# An antibody Fv against a Klebsiella transposase

The binder covered a patch of a Klebsiella transposase built mainly from β-strands and their connecting loops. This surface mixed hydrophobic side chains with acidic and amide groups, and it was met by an antibody Fv with a heavy and a light chain.

Target sequence: MKHNDFKRLVMQEMANGAVRFKVVCIDKEISLCWTNAQGFLCNSILYTVKRSRMSQCERRRLQMYRLWLKNEIP

Starting design: VH: EVQLQQSGAELVRAGSSVKMSCKASGYTFRLYNMNWVKQRPGQGLEWIGYIFPAFGETKYNEKFKGKTTLTVDKSSSTAYMQLRSLTSEDSAVYFCARTHNSSSANSFAYWGQGTTLTVSS VL: DIQMTQTTSSLSASLGDRVTISCRASQDIKNYLNWYQQKPDGTVSLLIYYSDKLQSGVPSRFSGSGSGTDYSLTISNLEQEDIATYFCQQTNQVQLTFGGGTKLEIK

The predicted pose of the binder on its target:
Amino acid sequence: MKHNDFKRLVMQEMANGAVRFKVVCIDKEISLCWTNAQGFLCNSILYTVKRSRMSQCERRRLQMYRLWLKNEIP
Amino acid sequence: EVQLQQSGAELVRAGSSVKMSCKASGYTFRLYNMNWVKQRPGQGLEWIGYIFPAFGETKYNEKFKGKTTLTVDKSSSTAYMQLRSLTSEDSAVYFCARTHNSSSANSFAYWGQGTTLTVSS
Amino acid sequence: DIQMTQTTSSLSASLGDRVTISCRASQDIKNYLNWYQQKPDGTVSLLIYYSDKLQSGVPSRFSGSGSGTDYSLTISNLEQEDIATYFCQQTNQVQLTFGGGTKLEIK
């Protein structure tokens, strides 16, 4: 998922009442997770880690998603 | 392709417990809610609950709290539903169903074939 | 809990007919309304989600409409394979509820 698409998704879901946004790693899937207004746990895959360990490029990408989320979402 | 394969039919005595399974393939198992649905013969659909496998978080229909336990085995991509203190009212077909995606609709896009449970006295 | 009512439990129609199945919620469900088809062999599949969105692979003769508390599923040009029971479902609240179903038969 491109960074602008990630921002759009977060802003759209937040406008619809979603809360508790976080970026997690699950089975090599780097995913955005949140709770929607109806109370359901939701997710969207951002990218997949290619190897058993995250590359420096993949780690920087994860940090970029997390930093934006920290700065823009209370 | 997404597939949900449920365990075979069960014939069990009243008062006992049963545990049925739903094996998932074709997608990242831990990232999608797995729902369970009850259908008595000739009747409608009742939502039992869901489990979010990544966190083990469950939500139950209040009617099924205390009756039902939902679990997962992440290593085998399998969801389980246990029913306890069985009565004839528990005789039904039970479906597992996965949500379409994580956003607003929370529709059940993929269904298992169903597991028939018959409870005898 | 939100009650979902399908007042018509059984419906007969002819091949080629236009059929409308109604579903009413006890409160506003904000278009969080899905439709499912259950074939006579017990197979369940999603037809419509979020009131009017057609699921991938579902024929375009199926359509959904409605808002608030009143929703409808329409089948245009009824075909033999459309013999099934149709259920609505609300997902506006976590305590998910289904309508009682509408059994469709062909004369």
């Amino acid at each position: 998922m491109k960074h602008n698409d990630f921002k759009r998704l977060v802003m759209q879901e937040m406008a619809n009442g979603a809360v508790r946004f976080k970026v997690v790693c699950i089975d090599k899937e780097i995913s955005l997770c949140w709770t929607n207004a109806q109370g359901f746990l939701c997710n969207s895959i951002l990218y997949t880690v290619k190897r058993s360990r995250m590359s420096q490029c993949e780690r920087r990408r994860l940090q970029m998603y997390r930093l934006w989320l920290k700065n823009e979402i209370p | 392709e997404v597939q949900l394969q449920q365990s075979g039919a069960e014939l069990v005595r009243a008062g006992s417990s049963v545990k049925m399974s739903c094996k998932a393939s074709g997608y990242t198992f831990r990232l999608y809610n797995m729902n369970w649905v009850k259908q008595r013969p000739g009747q409608g659909l009742e939502w039992i609950g869901y489990i979010f496998p990544a966190f083990g978080e469950t939500k139950y229909n209040e009617k099924f709290k205390g009756k039902t336990t939902l679990t997962v085995d992440k290593s085998s991509s399998t969801a389980y539903m246990q029913l306890r203190s069985l009565t004839s009212e528990d005789s039904a077909v039970y479906f597992c169903a996965r949500t379409h995606n994580s956003s607003s609709a929370n529709s059940f896009a993929y269904w298992g074939q169903g597991t028939t449970l018959t409870v005898s006295s | 809990d939100i009650q979902m009512t399908q007042t018509t439990s059984s419906l007969s129609a002819s091949l080629g007919d236009r059929v409308t199945i109604s579903c009413r919620a006890s409160q506003d469900i904000k278009n969080y309304l899905n439709w499912y088809q259950q074939k006579p062999d017990g197979t369940v599949s999603l037809l419509i989600y979020y009131s009017d969105k057609l699921q991938s692979g579902v024929p375009s003769r199926f359509s959904g409409s409605g808002s608030g508390t009143d929703y409808s599923l329409t089948i245009s040009n009824l075909e033999q394979e459309d013999i099934a029971t149709y259920f609505c479902q609300q997902t506006n609240q976590v305590q998910l509820t289904f309508g009682g179903g509408t059994k469709l038969e062909i004369k």

Numbering runs sequentially along each chain, without an antibody numbering scheme. At the start, the heavy chain lay over target K22, I26, D27, E29, F40, L41, N43 and I45, while the light chain met target Q38, G39 and F40. All structures and binding effects described here were computed, and none was measured. Each variant was built from, and compared with, the best design up to that point, called the working design.

## 1. Heavy L31N and F55M, light T91K and N92T

Heavy L31, in CDR-H1, rested against target I26, E29 and I45 and hydrogen-bonded through its backbone to target N43. Heavy F55, in CDR-H2, leaned on target K22. In CDR-L3, light T91 grazed target Q38 and F40, and light N92 grazed Q38.

The predicted verdict on these four substitutions was that binding worsened, and they were dropped. The variant could not be placed reliably on the target, so its contacts were unknown. Losing leucine's hydrophobic surface or putting a charge near target F40 might have hurt, but neither was tested alone.

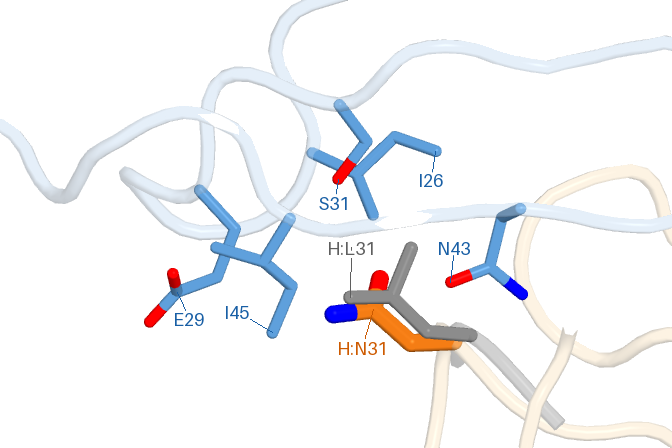
Heavy L31N, laid onto the earlier design's pose, is shown with target I26, E29, S31, N43 and I45 (old side chain gray, new one orange, target residues blue). Here and below, any dashes link polar atoms that lie close in one sampled model; the text goes by what most predictions agree on, which may be fewer bonds.

## 2. Heavy A54F, light V94Y

Both substitutions put an aromatic ring in place of a small side chain. Heavy A54, in CDR-H2, sat against target I26, and light V94, in CDR-L3, against target G39 and F40.

Predicted affinity for the pair was compromised, so the starting design stayed. Again no trustworthy pose emerged. A ring may have crowded a site already in close contact, although that remained a guess.

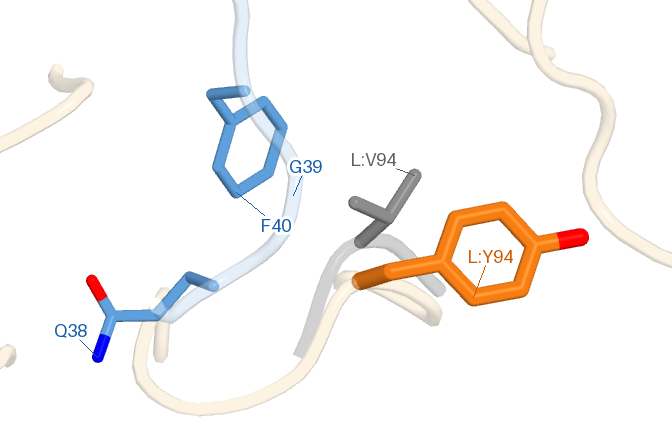
Light V94Y is shown with target Q38, G39 and F40.

## 3. Heavy R30M, L31T and N106L, light V94H

Heavy R30, in CDR-H1, lay along target I26 and D27 and formed a salt bridge with D27. Heavy L31 covered target I26, E29 and I45. Heavy N106, in CDR-H3, touched target F40, and light V94 touched G39 and F40.

With all four in place, the binder was predicted to bind about as before, and none was kept. The pose was too uncertain to show whether each was harmless or whether gains and losses cancelled.

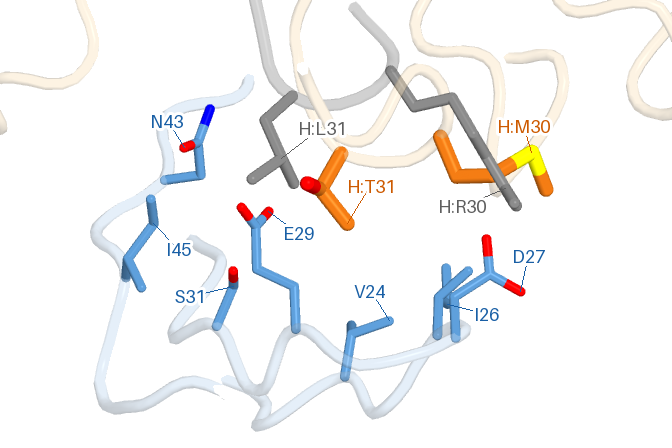
Heavy L31T and R30M are shown with target V24, I26, D27, E29, S31, N43 and I45.

## 4. Heavy R30K and F52Y

Lysine preserved the positive charge with which heavy R30 had paired with target D27. Tyrosine added a hydroxyl to the ring of heavy F52, which lay against target L41 from CDR-H2.

When the pair was modeled, the complex was essentially unaffected, and the working design stood. No dependable contacts could be read, though the result was consistent with such conservative chemistry.

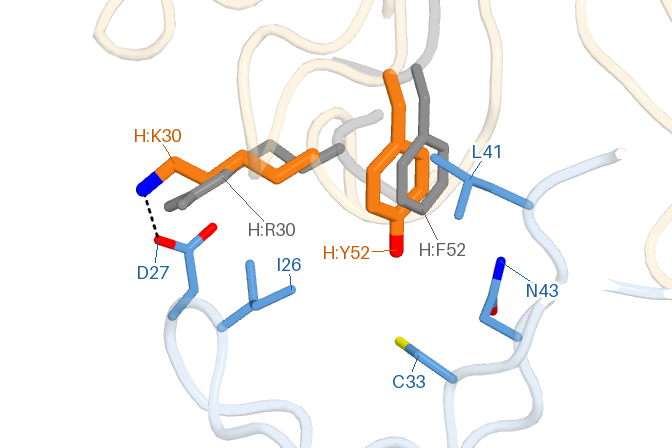
Heavy R30K and F52Y are shown with target I26, D27, C33, L41 and N43.

## 5. Heavy L31R

This single substitution put a long, positively charged side chain where leucine had touched target I26, E29 and I45 and made a backbone hydrogen bond to N43.

With arginine, the target was predicted to be held far more tightly, and this variant became the working design. Heavy R31 formed a salt bridge with target E29 and hydrogen bonds to target S31 and N43. It kept the backbone bond and lay against N43 and I45. Elsewhere, heavy F55 shifted from target K22 to I26, heavy S102 gained a backbone-to-backbone bond with N43, and heavy S103 reached target W34.

Arginine probably suited this mixed pocket because its aliphatic stem could cover I45 while its guanidinium tip served polar groups that leucine could not.

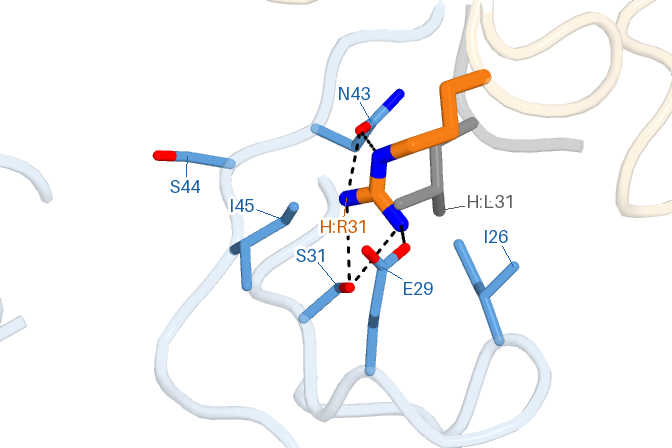
Heavy L31R is shown with target I26, E29, S31, N43, S44 and I45.

## 6. Heavy N33L, E57T, S102G and S103N

Heavy N33, in CDR-H1, hydrogen-bonded to the backbone of target L41, and heavy E57, in CDR-H2, rested on that same residue. In CDR-H3, heavy S102 bonded to the backbone of target N43 and heavy S103 touched W34.

Introduced together, these gave a weaker predicted affinity and were discarded. Heavy L33 touched target F40 but lost the hydrogen bond, while T57 still met L41. Heavy G102 made no lasting contact, and N103 only brushed target N36 and C42. The likely cost was the loss of bonds to the target's strand backbone, which a leucine side chain cannot make and a flexible glycine may hold poorly.

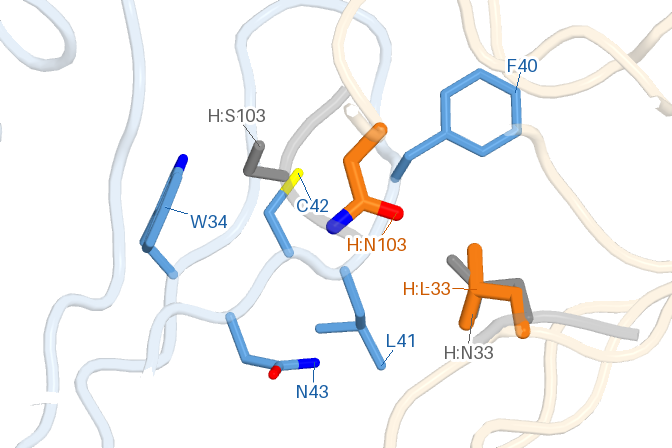
Heavy S103N and N33L are shown with target W34, F40, L41, C42 and N43.

## 7. Light N92D

Light N92 only skimmed target Q38, and aspartate gave it a negative charge with little change of shape.

The computed verdict was that binding held steady, so asparagine stayed. Light D92 skimmed Q38 in the same way, which suggested that this position was too peripheral for the charge to matter.

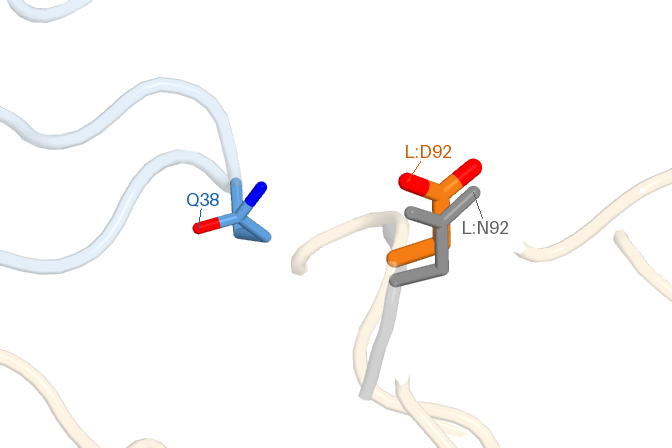
Light N92D is shown with target Q38.

## 8. Heavy S102P, light V94L

Heavy S102 bonded to the backbone of target N43 through both its own backbone and its hydroxyl. Light V94 now lay against target G39 and made a backbone-to-backbone bond with Q38.

Predicted affinity for the pair improved, and both were carried forward. Heavy P102 kept the backbone-to-backbone bond and pressed against N43. Light L94 stayed on G39 without the Q38 bond. Heavy N106 gained hydrogen bonds to target N36 and Q38, and heavy F55 regained K22. Meanwhile heavy A54 left target I26, and heavy R31 lost its links to target E29 and S31, which therefore seemed dispensable.

Proline may have stiffened CDR-H3 in a useful shape, its carbonyl still free to accept a hydrogen bond. Its share of the gain could not be separated from leucine's.

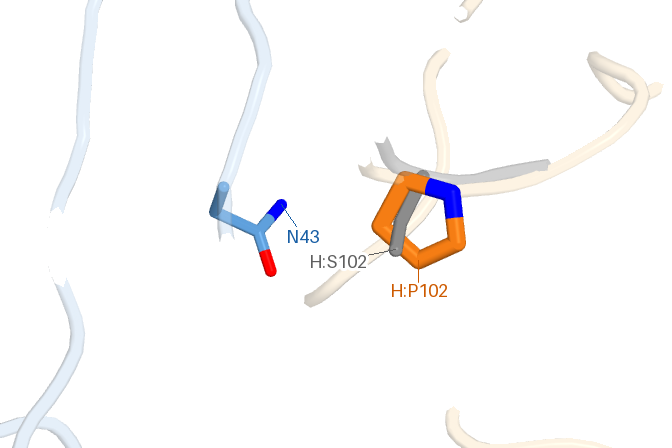
Heavy S102P is shown with target N43.

## 9. Heavy R31F, light Q93W

Heavy R31 held target N43 through side-chain and backbone hydrogen bonds and lay against N43 and I45. Light Q93, in CDR-L3, made only glancing contact with target Q38.

With both rings in place, the binder was predicted to bind far more loosely, and the working design was retained. No reliable pose was found. Phenylalanine cannot supply arginine's side-chain hydrogen bonds, which made it the likelier cause, although the bulky tryptophan could have contributed.

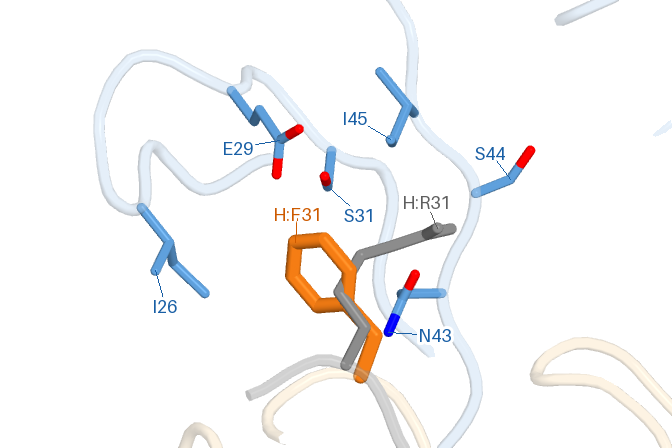
Heavy R31F is shown with target I26, E29, S31, N43, S44 and I45.

## 10. Heavy R30P, R31N and A105F, light Y32F

Heavy R30 touched target I26 and formed salt bridges with D27 and E29, while heavy R31 engaged N43 and I45. Heavy A105, in CDR-H3, sat against target F40, and light Y32, in CDR-L1, against Q38.

When this set was modeled, the complex was greatly destabilized, and nothing was kept. Heavy P30 retained only I26. Heavy N31 touched I26, bonded to target E29 and S31 and kept its backbone bond to N43, but lost I45 and the side-chain bond to N43. Heavy F105 found no stable partner, while light F32 stayed on Q38.

Heavy T28 picked up target E29 and heavy A54 regained I26, but heavy E57 left L41, and heavy Y50 and P102 lost bonds to the backbone of G39 and N43, respectively. Asparagine may have been too short to replace arginine, though the proline or the new ring at heavy 105 could also have disturbed the fit.

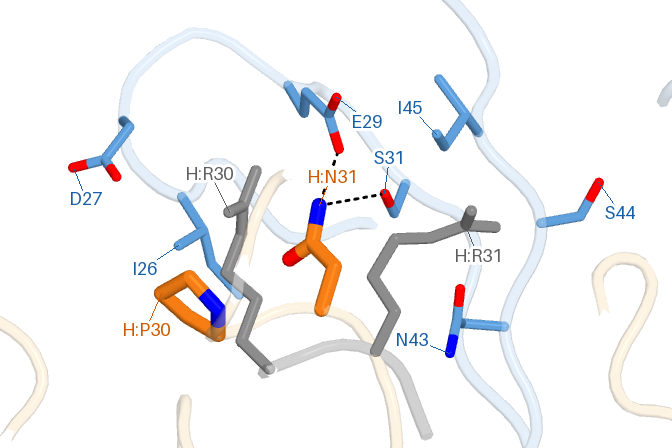
Heavy R31N and R30P are shown with target I26, D27, E29, S31, N43, S44 and I45.

## 11. Heavy E57D and T99E, light Q95P and L96A

Heavy E57 rested on target L41, and light L96 on target F40. Heavy T99, in CDR-H3, and light Q95, in CDR-L3, had no consistent contact with the target.

With these substitutions, the target was expected to be held more tightly, and all four entered the working design. Heavy E99 now lay against F40, heavy D57 only grazed L41, and light P95 and A96 stood clear of the target. Heavy Y50, F52 and A54 gained contact with target L41, N43 and I26, respectively. Heavy F55 left K22, and heavy N106 left F40.

Shorter side chains may have let CDR-H2 settle closer, and proline may have steadied CDR-L3. The contacts did not single out a cause.

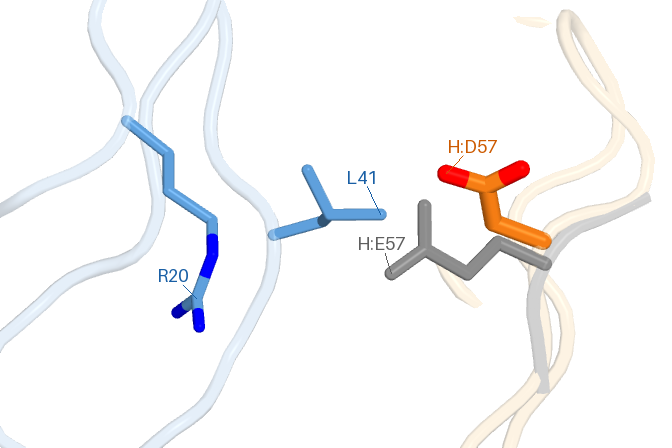
Heavy E57D is shown with target R20 and L41.

## 12. Heavy R30L, light Q55H

Heavy R30 lay against target I26 and D27 and paired with both D27 and E29. Light Q55, in CDR-L2, had no regular target partner.

Introduced into the binder, the pair left predicted affinity about the same and was not adopted. Heavy L30 kept only I26, and light H55 remained out of contact. Heavy R31 recovered its salt bridge with E29, while heavy F52 lost N43. The salt bridges from heavy 30 thus seemed to add little, or were partly replaced by the neighboring arginine. Methionine had likewise appeared in a neutral variant.

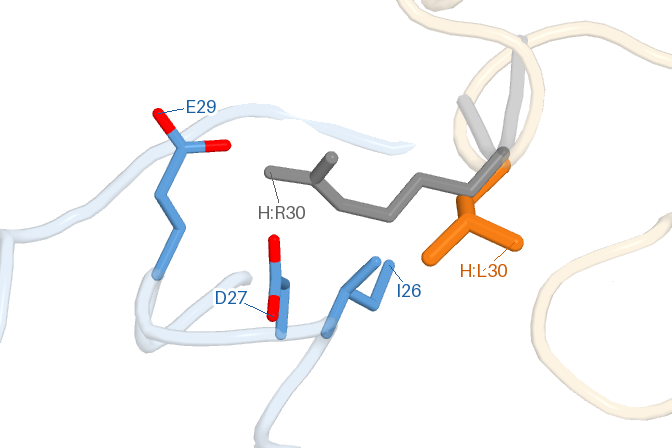
Heavy R30L is shown with target I26, D27 and E29.

## 13. Heavy S103T

Heavy S103 touched target W34, and threonine added a methyl group while keeping the hydroxyl.

The predicted verdict was no appreciable change in binding, so serine remained. Heavy T103 touched target S44 instead of W34, apparently trading one modest contact for another.

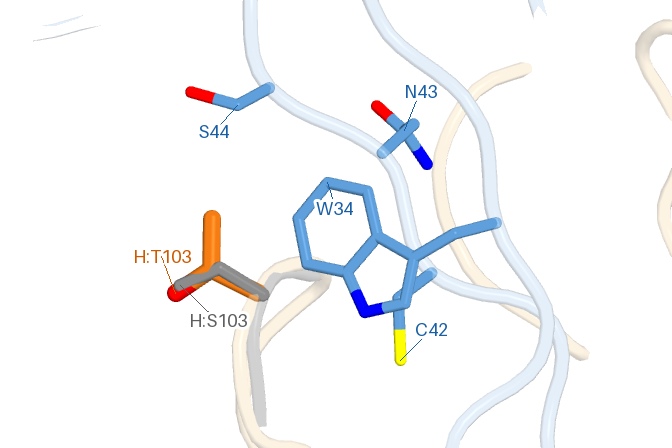
Heavy S103T is shown with target W34, C42, N43 and S44.

## 14. Heavy Y50L, F55T and K59N, light N92K

In CDR-H2, heavy Y50 lay against target F40 and L41 and hydrogen-bonded to the backbone of G39 and L41. Heavy F55 covered target V24, I26 and C33. Heavy K59 brushed target G39, and light N92 brushed A37 and Q38.

Predicted affinity for this set was severely compromised, and it was set aside. Heavy L50 still touched F40 and L41 but made no hydrogen bonds. Heavy T55 merely grazed V24, light K92 grazed Q38, and heavy E99 lost F40.

The new contacts did not compensate: heavy N59 bonded to the G39 backbone, heavy D57 paired with target K22, and heavy N33 and F52 settled against L41 and C33, respectively. Losing the tyrosine hydroxyl and the hydrophobic cover at heavy 55 were the most plausible causes, in unknown proportion.

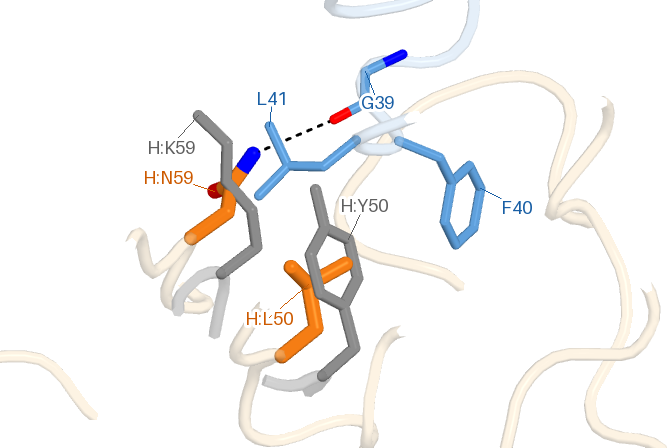
Heavy Y50L and K59N are shown with target G39, F40 and L41.

## 15. Heavy F55L

Leucine offered a smaller hydrophobic side chain in place of the ring that covered target V24, I26 and C33.

With heavy F55L, the binder was predicted to bind much as before, and phenylalanine was kept. Heavy L55 touched only I26, heavy F52 took up C33, and heavy R30 eased away from D27. A ring therefore seemed unnecessary here. Hydrophobic character was no guarantee, however, since methionine had been part of a variant predicted to bind more weakly.

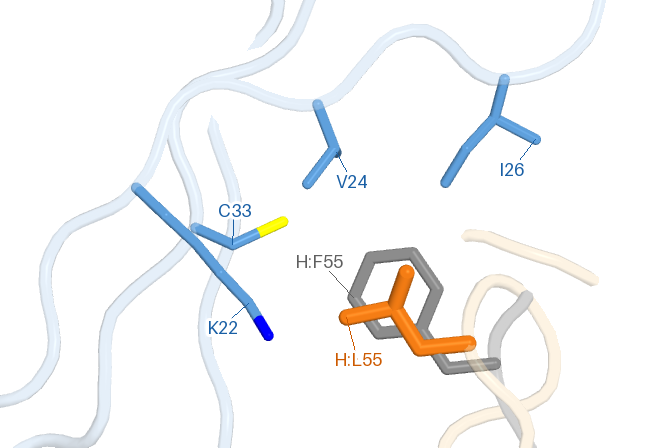
Heavy F55L is shown with target K22, V24, I26 and C33.

## The resulting design and what the predictions favored

The best design overall was variant 11. It carried heavy L31R, E57D, T99E and S102P with light V94L, Q95P and L96A. It was predicted to bind far better than the start, with a confidently modeled interface.

Final design: VH: EVQLQQSGAELVRAGSSVKMSCKASGYTFRRYNMNWVKQRPGQGLEWIGYIFPAFGDTKYNEKFKGKTTLTVDKSSSTAYMQLRSLTSEDSAVYFCAREHNPSSANSFAYWGQGTTLTVSS VL: DIQMTQTTSSLSASLGDRVTISCRASQDIKNYLNWYQQKPDGTVSLLIYYSDKLQSGVPSRFSGSGSGTDYSLTISNLEQEDIATYFCQQTNQLPATFGGGTKLEIK

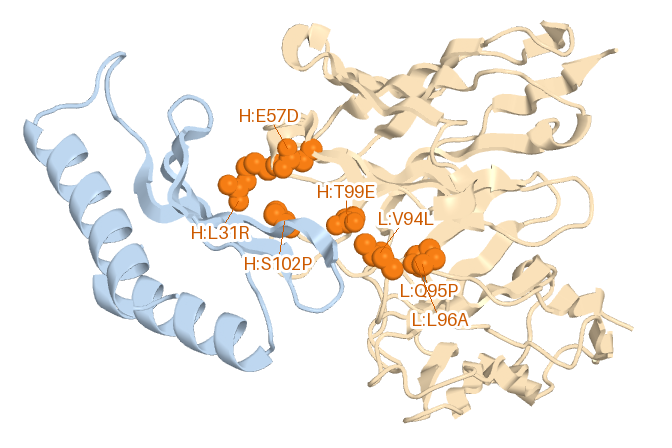
The whole final complex is shown with the target pale blue, the binder pale orange and the side chains that differ from the start as orange spheres.

Above all, the predictions favored arginine at heavy 31, long enough to cover target I45 and polar enough to bond to N43. It was the only substitution that brought a gain by itself. They also favored hydrogen bonds to the target's strand backbone, from asparagine at heavy 33 to L41, tyrosine at heavy 50 to G39 and L41, and the backbone of proline at heavy 102 to N43. That evidence came from combined substitutions.

Around these bonds, the favored design covered target V24, I26, C33 and L41 with hydrophobic side chains at heavy 52, 54 and 55, where leucine could stand in at 55. Heavy Y50 and E99 and light T91 and L94 surrounded target F40, while heavy N106 offered an amide to target N36 and Q38. Heavy 30 and 103 and light 92 tolerated some change without predicted gain.

The predictions argued against giving up arginine at heavy 31, removing bonds to the strand backbone, or putting a small polar residue at heavy 55. More tentatively, they disfavored large rings in place of the small side chains at heavy 54 and 105 and light 94.